Client: The target is the DUF4176 domain-containing protein from Aggregatibacter kilianii, and the binder is an antibody Fv, with a heavy chain (HC) and a light chain (LC). Residues are numbered sequentially along each chain. What is known about the target, and where does the parent sit on it?

Target sequence: MLPLGSVVRLKDSIENAKLLIIARLVVVERDGVEGYFEYAACPHAIGANEKVFFYFNEEDILHIYFKGYVDEIELELNQLHEDTIRKTKLPRLKIRK
Starting HC and LC: VH: QVQLVQSGAEVKKPGSSVKVSCKASGGTSSNIDISWVRQAPGQGLEWMGWINADDGKINYAQKFQGRVIITADESSNTAYMELNSLKSEDTAVYYCAKERDYYDSGGYSSSGQGFAIWGQGTMVTVSS VL: DIVLTQTPLSLPVSLGDQASISCRSSQSLLHQSIPTWRHWYLQKPGQSPKLLIYKTSKRASGVPDRFSGSGSGTDFTLKISRVEAEDLGVYFCSQEDMTGTTTFGAGTKLELK

Structure prediction before any mutation:
């Protein structure tokens, strides 16, 4: 998984918006279905001020502009998150077009 | 409504093993998704692990890793918990418990619902 | 590891009183990175535990509306607006994470003065 603070663009972005990844393993309820997305992001230029969040998965990423900070804690988090995905009973949600 | 019925009380010697059964009945779901929780006399609740027979996933509490074996038999709708190398500290009531299945238009989930369904408990006494 | 601290451990009441039980989750920075859910259970003497509140504030089936749950961050609370005799017993908070791993608090005994 990409680190928090990574800046990406999605495959179907109309405006080529740059998104700042601010959360991972996000549980969402959509149309009565509870599941998870691998990432949540806000617009890079605005940050979280407007509380506009985009949910997506690795497969939705077209381009990585910046890879966030990586240290020993981030390596442990990656292992924990992979373990969590393997063990969870929650379905992985897909973006809608 | 699903009901969980457990095997009867057992008395065991230190160093031996115990295998407790938990039979699910009375519901329309055939999915075995069972957690095990124990309670020593006068003490609190302690989660031991879970099994989901549909996908074969198992998760053990770190404290019991290497001593507990959780299995399921889908043909009989029965889950089992086996605890090895018993000590006097393992004297407790052992419960099986199930989260309510979450069904809607897009899928199934049994996480985050809490243990809505409990077995009656099985007293295991470990004495020399 | 995750620790749930319940306060108080013993809560003497008179029938008709309000009751409030608190639970605080203490967990590592790593464990804070995965989704969690918080629940409340009641265990009456000689009985199995019974789910009262799930996902912080949702009442389980058949639970009277005098029971309410709330919480933010690491703190969550169970309130009983008017204690009845059938509410006596031990209350456990719990936290479940996205892997299904569950931790219980030590319990709060709700008892008559």
């Amino acid at each position: 998984m990409l680190p928090l603070g990574s800046v990406v663009r999605l495959k179907d972005s109309i405006e080529n918006a740059k998104l700042l990844i601010i959360a991972r393993l996000v549980v969402v309820e959509r149309d009565g279905v509870e599941g998870y997305f691998e990432y949540a992001a806000c617009p890079h230029a605005i940050g979280a001020n407007e509380k506009v969040f985009f949910y997506f998965n690795e497969e939705d990423i077209l381009h990585i502009y910046f890879k966030g900070y990586v240290d020993e804690i981030e390596l442990e988090l990656n292992q924990l998150h992979e373990d969590t995905i393997r063990k969870t009973k929650l379905p992985r949600l897909k973006i809608r077009k | 409504q699903v009901q969980l019925v457990q095997s009867g009380a057992e008395v065991k010697k230190p160093g031996s093993s115990v295998k407790v059964s938990c039979k699910a009945s009375g519901g329309t779901s055939s999915n075995i998704d069972i957690s095990w929780v124990r309670q020593a006399p006068g003490q609190g609740l302690e989660w031991m692990g879970w099994i989901n027979a549909d996908d074969g996933k198992i998760n053990y509490a770190q404290k019991f890793q290497g001593r507990v074996i959780i299995t399921a038999d889908e043909s009989s709708n029965t889950a089992y918990m086996e605890l090895n190398s018993l000590k006097s500290e393992d004297t407790a009531v052992y419960y099986c418990a199930k989260e309510r299945d979450y069904y809607d238009s897009g899928g199934y989930s049994s996480s985050g619902q809490g243990f809505a369904i409990w077995g009656q408990g099985t007293m295991v006494t470990v004495s020399s | 590891d995750i620790v749930l601290t319940q306060t108080p451990l013993s809560l003497p009441v008179s029938l008709g009183d309000q009751a409030s039980i608190s639970c605080r989750s203490s967990q590592s920075l790593l464990h804070q990175s995965i989704p969690t859910w918080r629940h409340w259970y009641l265990q009456k003497p000689g009985q199995s535990p019974k789910l009262l509140i799930y996902k912080t504030s949702k009442r389980a089936s058949g639970v009277p509306d005098r029971f309410s749950g709330s919480g933010s961050g690491t703190d969550f609370t169970l309130k009983i607006s008017r204690v009845e005799a059938e509410d006596l017993g031990v209350y456990f908070c719990s936290q479940e994470d996205m892997t299904g791993t569950t931790t219980f608090g030590a319990g709060t005994k709700l008892e008559l003065k």

Consultant: DUF marks a domain of unknown function, so the surface itself has to guide the design. Every structure here is modelled and every outcome is a judgement of the predicted interface; no experiment stands behind either.

The site has three parts. One is a strand region with greasy V27 and V33 beside acidic E29 and E34. Another is a helix presenting E76, L77, L80, H81 and T84. The third is the loop from T88 to K94, where basic K89 stands next to L90 and P91.

In the starting parent, HC D33 forms a salt bridge with K89 and HC W50 packs against it, while HC K57 hydrogen-bonds to the backbone of R86 and T88. LC CDR-L1 covers the helix and reaches the strands, and LC M98 packs among L25, Y36, T84 and T88.

Client: Start with CDR-L1. What does the variant LC S33L + W37M do?

Consultant: Predicted affinity is much lower, and the parent stays. In the parent, S33 hydrogen-bonds to target H81 and W37 packs on V27 and L90. With both changes, the model no longer places the binder with confidence, so there are no new contacts to read. Leucine's greater bulk at 33 may contribute, but the pair can't be split.

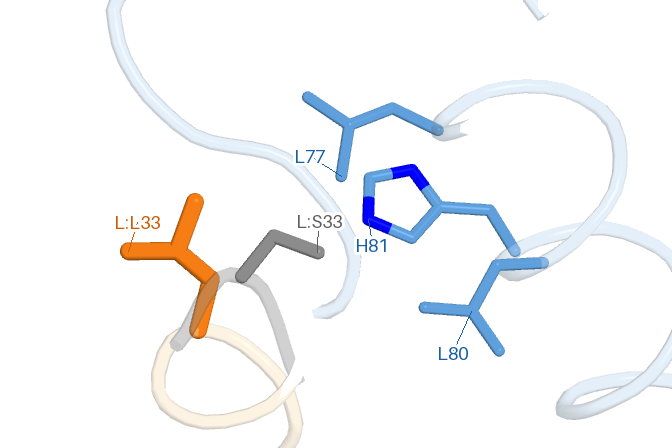
Close-up of LC S33L near target L77, L80 and H81, with the old side chain gray, the new one orange and the target blue. Here and below, any dashes link polar atoms that lie close in one sampled model; only those that persist from model to model count as bonds in the text.

Client: And LC S33N + I34T, in the same loop?

Consultant: This variant also drops to a much lower predicted affinity, so the parent is kept. S33 again starts from its bond to H81, and I34 from packing on L80 and T84. Neither replacement has a trustworthy placement. Threonine offers less greasy surface than isoleucine, which could hurt beside L80, though asparagine's share of the loss is unknown.

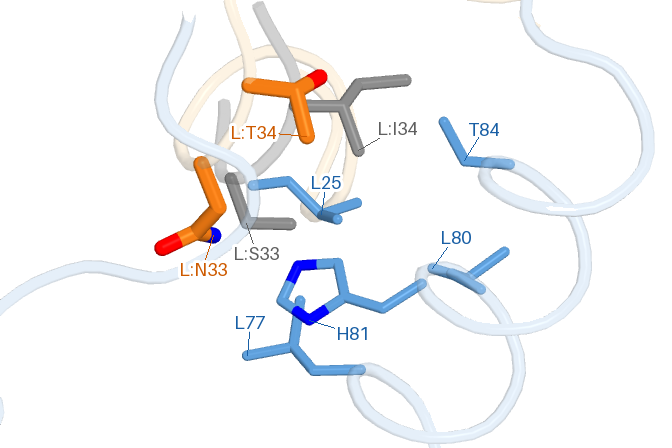
Close-up of LC S33N + I34T with target L25, L77, L80, H81 and T84.

Client: What about pairing a CDR-H3 change with one in CDR-L1: HC Q113H + LC S33Y?

Consultant: Much lower predicted affinity; the parent remains. HC Q113 only grazes target E34, whereas LC S33 holds H81. Confidence in the pose is lost here too. Tyrosine is far larger than serine and may not fit against the helix, but the variant doesn't isolate either change.

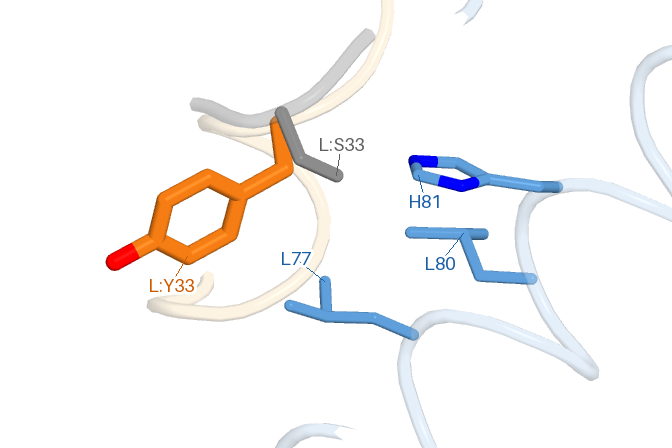
Close-up of LC S33Y with target L77, L80 and H81.

Client: Consider HC D55Q in CDR-H2.

Consultant: Predicted affinity is higher, and this variant becomes the parent. D55 has no steady contact with the target. Q55 hydrogen-bonds to the backbone of K89 and packs on that residue. Glutamine's extra length probably helps it reach.

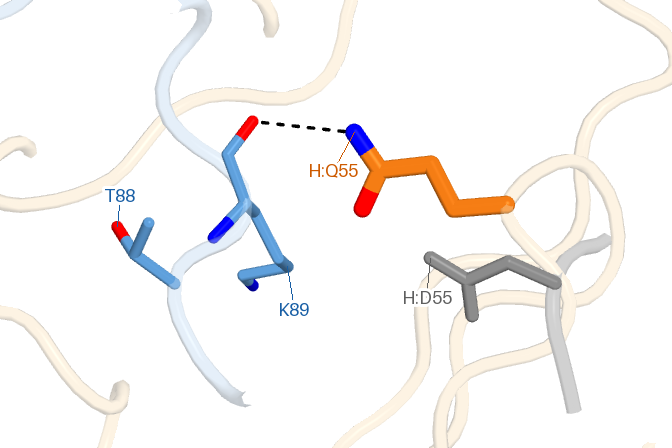
Close-up of HC D55Q with target T88 and K89.

Client: How does HC E99D, in CDR-H3, compare with that parent?

Consultant: Predicted affinity is essentially unchanged, so the change isn't carried forward. Neither E99 nor D99 makes a steady target contact. Elsewhere, HC D33 gains packing on K89 and HC Y108 gains packing on V33, with no clear benefit. The swap keeps the negative charge, which may be why so little happens.

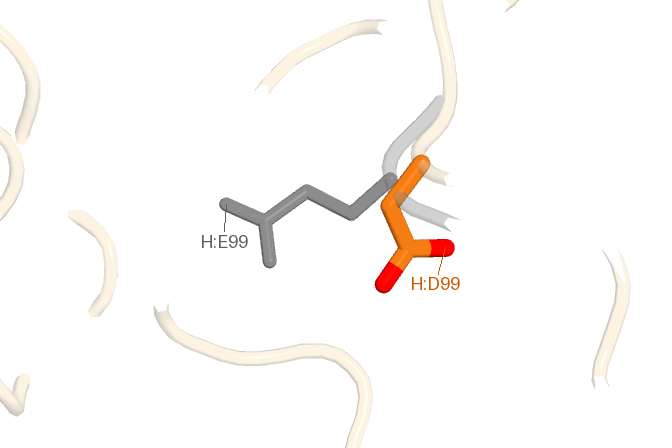
Close-up of HC E99D, with no target residue near enough to be drawn.

Client: Back in CDR-H2, what does HC K57R do?

Consultant: It gives lower predicted affinity, and the parent stays. Both K57 and R57 hydrogen-bond to the backbone of R86 and T88, and both carry a positive charge. The contacts therefore don't explain the loss.

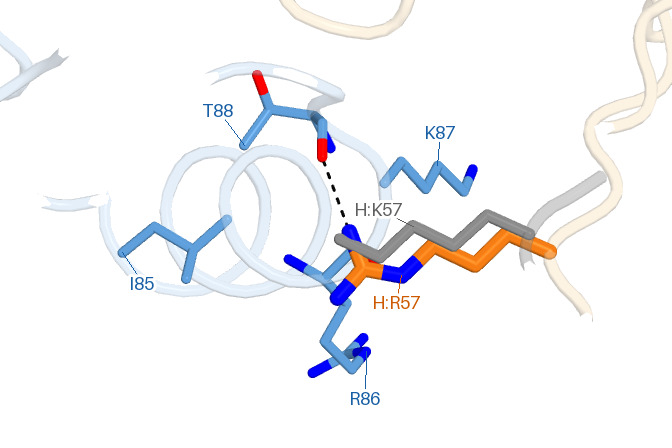
Close-up of HC K57R with target I85, R86, K87 and T88.

Client: LC L30I is a subtle change in CDR-L1. Does it matter?

Consultant: Hardly: predicted affinity stays about level, and the parent is retained. L30 packs on target E76 and L77; I30 keeps both and adds L80. The two side chains are similar in size and greasiness, which probably accounts for the small effect.

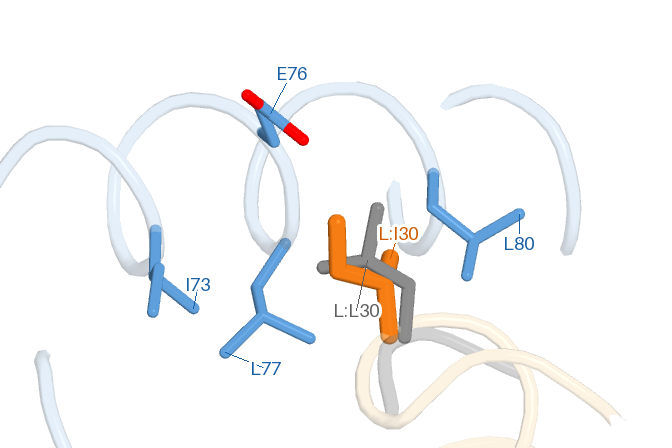
Close-up of LC L30I with target I73, E76, L77 and L80.

Client: Next is LC S33N + P35F.

Consultant: Predicted affinity falls to much lower, so the parent is unchanged. S33 bonds to H81 and P35 packs on L25 and V27, but the variant has no reliable pose to replace those contacts. Phenylalanine is much bulkier than proline and may crowd the strands. Since S33N comes with it, that remains a guess.

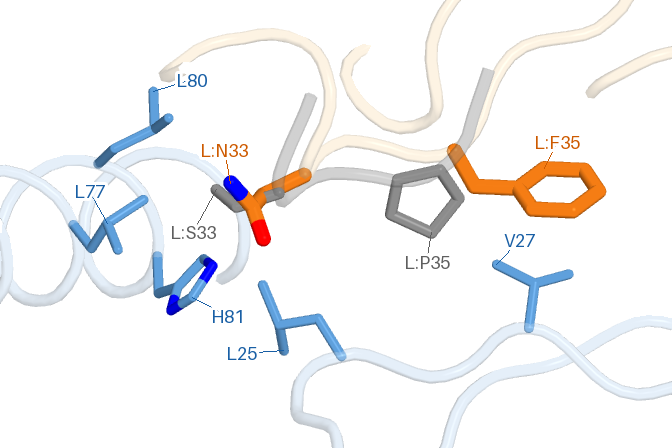
Close-up of LC S33N + P35F with target L25, V27, L77, L80 and H81.

Client: In CDR-H3, what follows from HC D104Y?

Consultant: Higher predicted affinity, and Y104 enters the parent. The contacts don't show why: neither D104 in the previous parent nor Y104 here touches the target steadily. The change swaps a small acid for a large aromatic residue, but its benefit has no visible source at this stage.

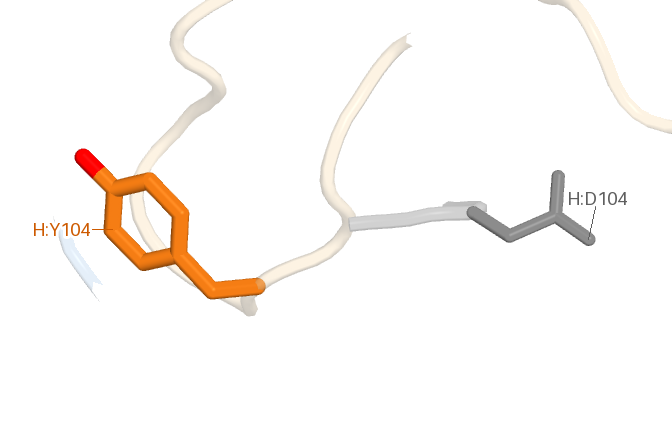
Close-up of HC D104Y, the old binder laid onto the new pose, with no target residue near enough to be drawn.

Client: How does the helix side respond to LC L30E?

Consultant: Predicted affinity is lower, and L30 stays in the parent. The leucine packs on E76 and L77. Glutamate still packs on L77, but now sits close to E76 with the same negative charge. That repulsion is the likely cost.

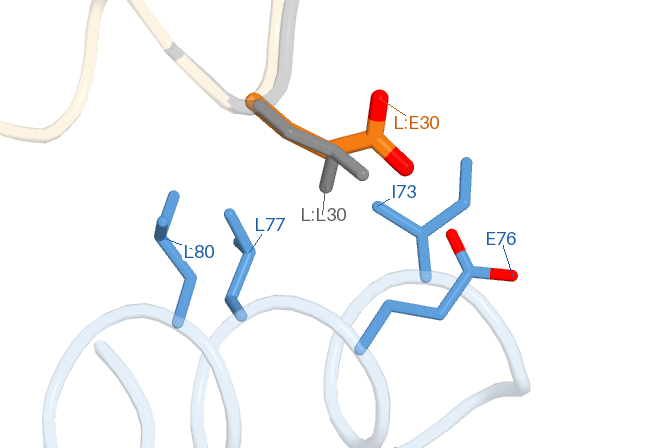
Close-up of LC L30E with target I73, E76, L77 and L80.

Client: What happens with HC N52W + LC W37M?

Consultant: The variant has much lower predicted affinity, so the parent holds. HC W52 packs on K89, just as N52 does, but HC Q55 loses both its packing and its hydrogen bond there. LC W37 packs on V27 and L90, while M37 merely skims V27 and E34. HC S111 gains packing on K89 and LC M98 on L90, without making up the difference. Crowding by the large W52 might displace Q55, though the two changes aren't separated.

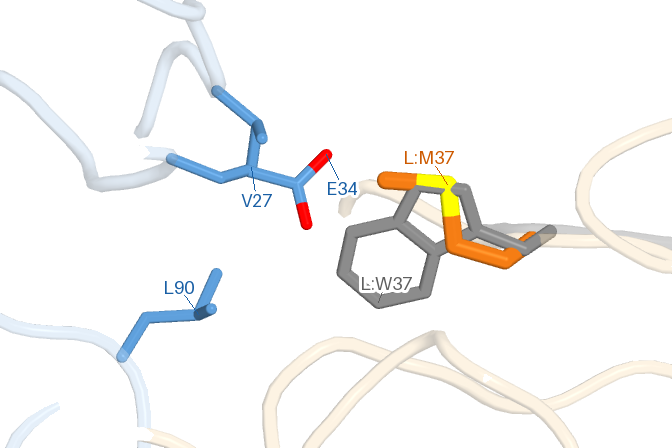
Close-up of LC W37M with target V27, E34 and L90.

Client: And HC K57L + S109R?

Consultant: Predicted affinity is lower, and neither change is kept. K57 loses its hydrogen bonds to the backbone of R86 and T88, and L57 packs on K87 and K89 instead. S109 and R109 both make only slight contact. HC E99 gains a salt bridge with K89, HC N59 packs on K87 and LC M98 reaches L90, but HC N52 leaves K89 and M98 leaves L25. Leucine can't supply the lost side-chain hydrogen bonds, a plausible part of the cost.

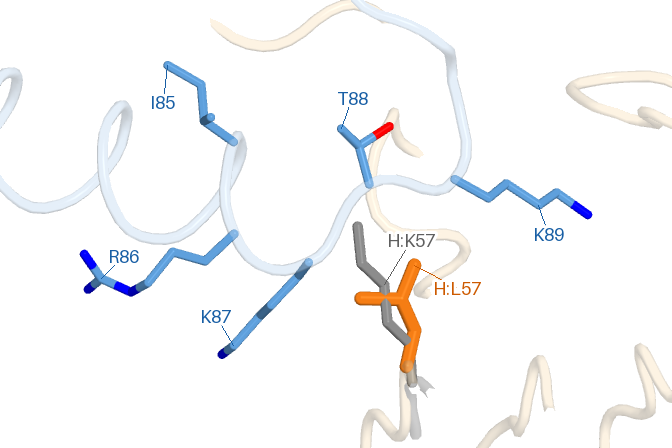
Close-up of HC K57L with target I85, R86, K87, T88 and K89.

Client: What does HC Q113N change at the end of CDR-H3?

Consultant: Very little: predicted affinity is about the same, and Q113 stays. It touches E34 only lightly, and N113 has no steady contact. With so little at stake in this pose, a small effect is unsurprising.

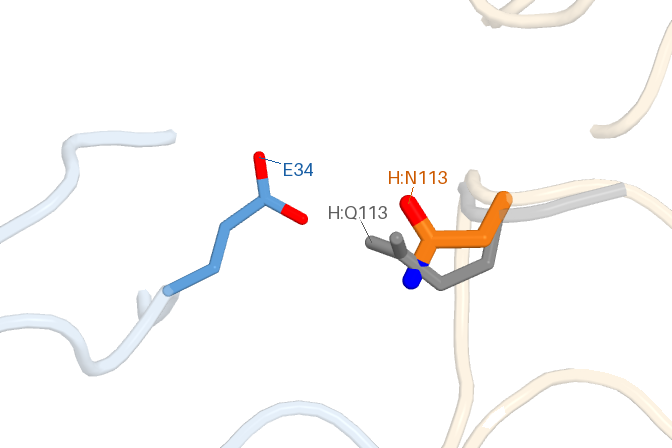
Close-up of HC Q113N with target E34.

Client: Now HC S109Y + G112I, also in CDR-H3.

Consultant: Predicted affinity is higher, and both changes join the parent. S109 barely meets E34 and L90; Y109 packs on L90 and P91. G112 has no steady contact; I112 packs on K89 and L90. HC E99 also gains a salt bridge with K89, Y104 packs on L93 and S110 packs on K89. In exchange, HC D33 loses its salt bridge with K89, N52 its packing there and Q55 its hydrogen bond to the K89 backbone. The added greasy surface beside L90 probably helps, but the variant credits the pair, not either change alone.

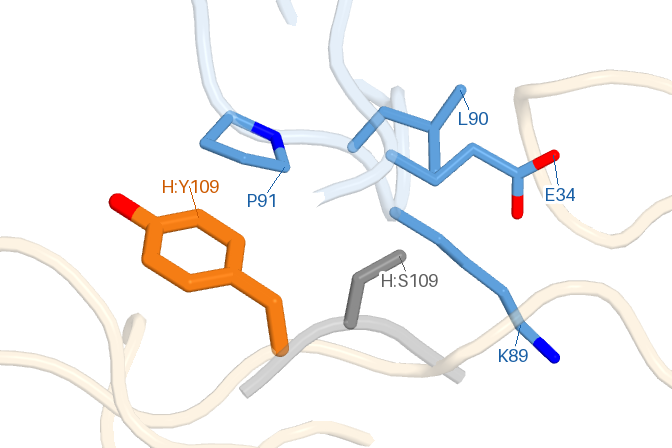
Close-up of HC S109Y with target E34, K89, L90 and P91.

Client: What if LC S33H is tried by itself?

Consultant: This variant has lower predicted affinity, so S33 remains. The hydrogen bond to H81 disappears and H33 packs on L77 instead; HC Y102 gains packing on V33. Histidine can hydrogen-bond too, so its larger size is the likelier problem.

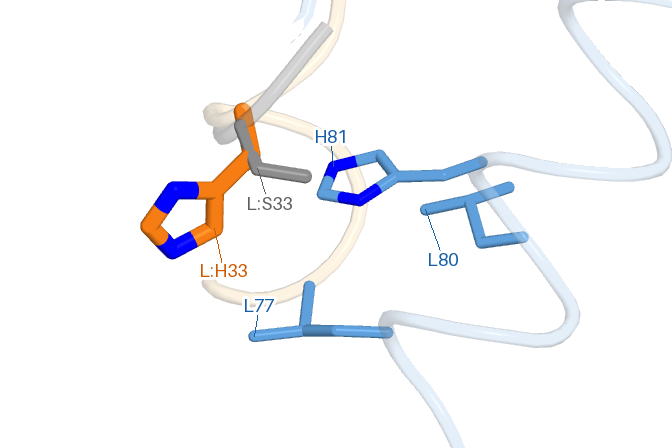
Close-up of LC S33H with target L77, L80 and H81.

Client: And HC S111G + LC W37H?

Consultant: Predicted affinity is higher, and the pair becomes the parent. HC S111 only brushes E34, whereas G111 hydrogen-bonds to K89 through its own backbone. LC W37 packs on V27; H37 gives that up for a hydrogen bond to E34. HC N59 now bonds to the backbone of K87, R100 forms a salt bridge with E29 and Y102 packs on V33. HC S110 loses its packing on K89 and LC I34 its packing on T84. A polar partner for acidic E34 is a reasonable part of the explanation, but the two changes arrive together.

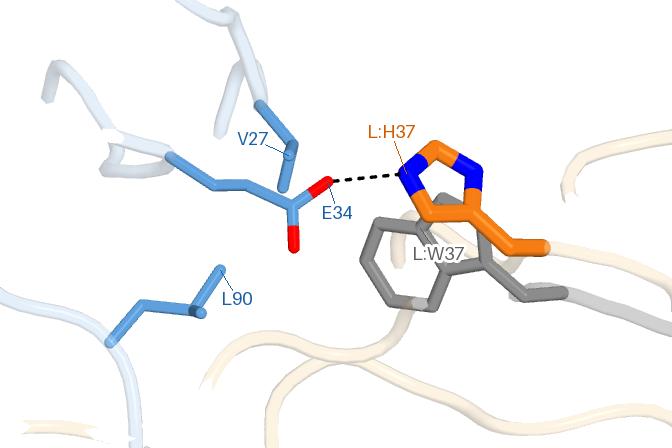
Close-up of LC W37H with target V27, E34 and L90.

Client: Which design is best overall, and what does this target want from a binder?

Consultant: That last variant is the best, with much higher predicted affinity than the starting design. It carries HC D55Q, D104Y, S109Y, S111G and G112I, plus LC W37H.

Final HC and LC: VH: QVQLVQSGAEVKKPGSSVKVSCKASGGTSSNIDISWVRQAPGQGLEWMGWINADQGKINYAQKFQGRVIITADESSNTAYMELNSLKSEDTAVYYCAKERDYYYSGGYYSGIQGFAIWGQGTMVTVSS VL: DIVLTQTPLSLPVSLGDQASISCRSSQSLLHQSIPTHRHWYLQKPGQSPKLLIYKTSKRASGVPDRFSGSGSGTDFTLKISRVEAEDLGVYFCSQEDMTGTTTFGAGTKLELK

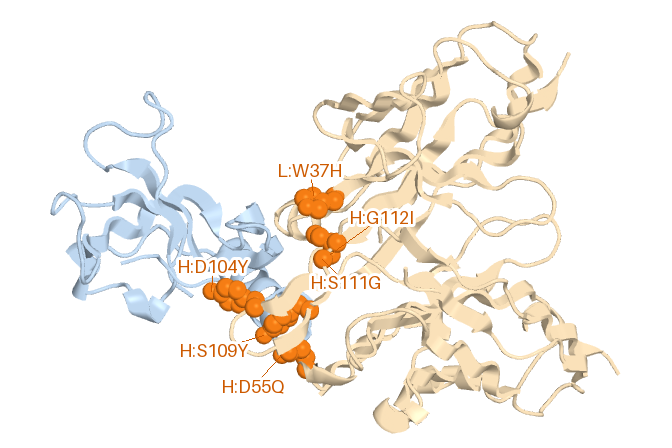
The whole final complex, with the target pale blue, the binder pale orange and the changed side chains as orange spheres.

The predictions favor meeting K89 from several sides: HC W50 packs on it, and HC E99 and LC E96 form salt bridges with it. Along the neighboring loop they favor greasy or aromatic side chains in CDR-H3. Y104 helps when changed alone, and in the final model it packs on V33, P91 and L93. Y109 and I112 cover L90, with their benefit shown only as a pair.

HC 57 is best left as lysine, bonding to the backbone of R86 and T88. Arginine alone is predicted to be worse, and leucine is too, though only alongside S109R. Glutamine at HC 55 is favored over aspartate, even though its K89 contact is absent from the final model.

On the helix, LC 30 suits leucine or isoleucine; an acid there faces E76. LC 33 should stay a small serine beside H81: histidine alone lowers predicted affinity, and leucine, asparagine and tyrosine appear only in pairs that fare much worse. LC I34 and P35 pack on the target, but their replacements were never tested apart from S33N.

Around acidic E29 and E34, the final model uses HC R100, LC K55 and LC H37. Histidine at LC 37 belongs to a favorable pair and methionine to two poor ones, so that preference is suggestive rather than isolated. The same caution applies to glycine at HC 111.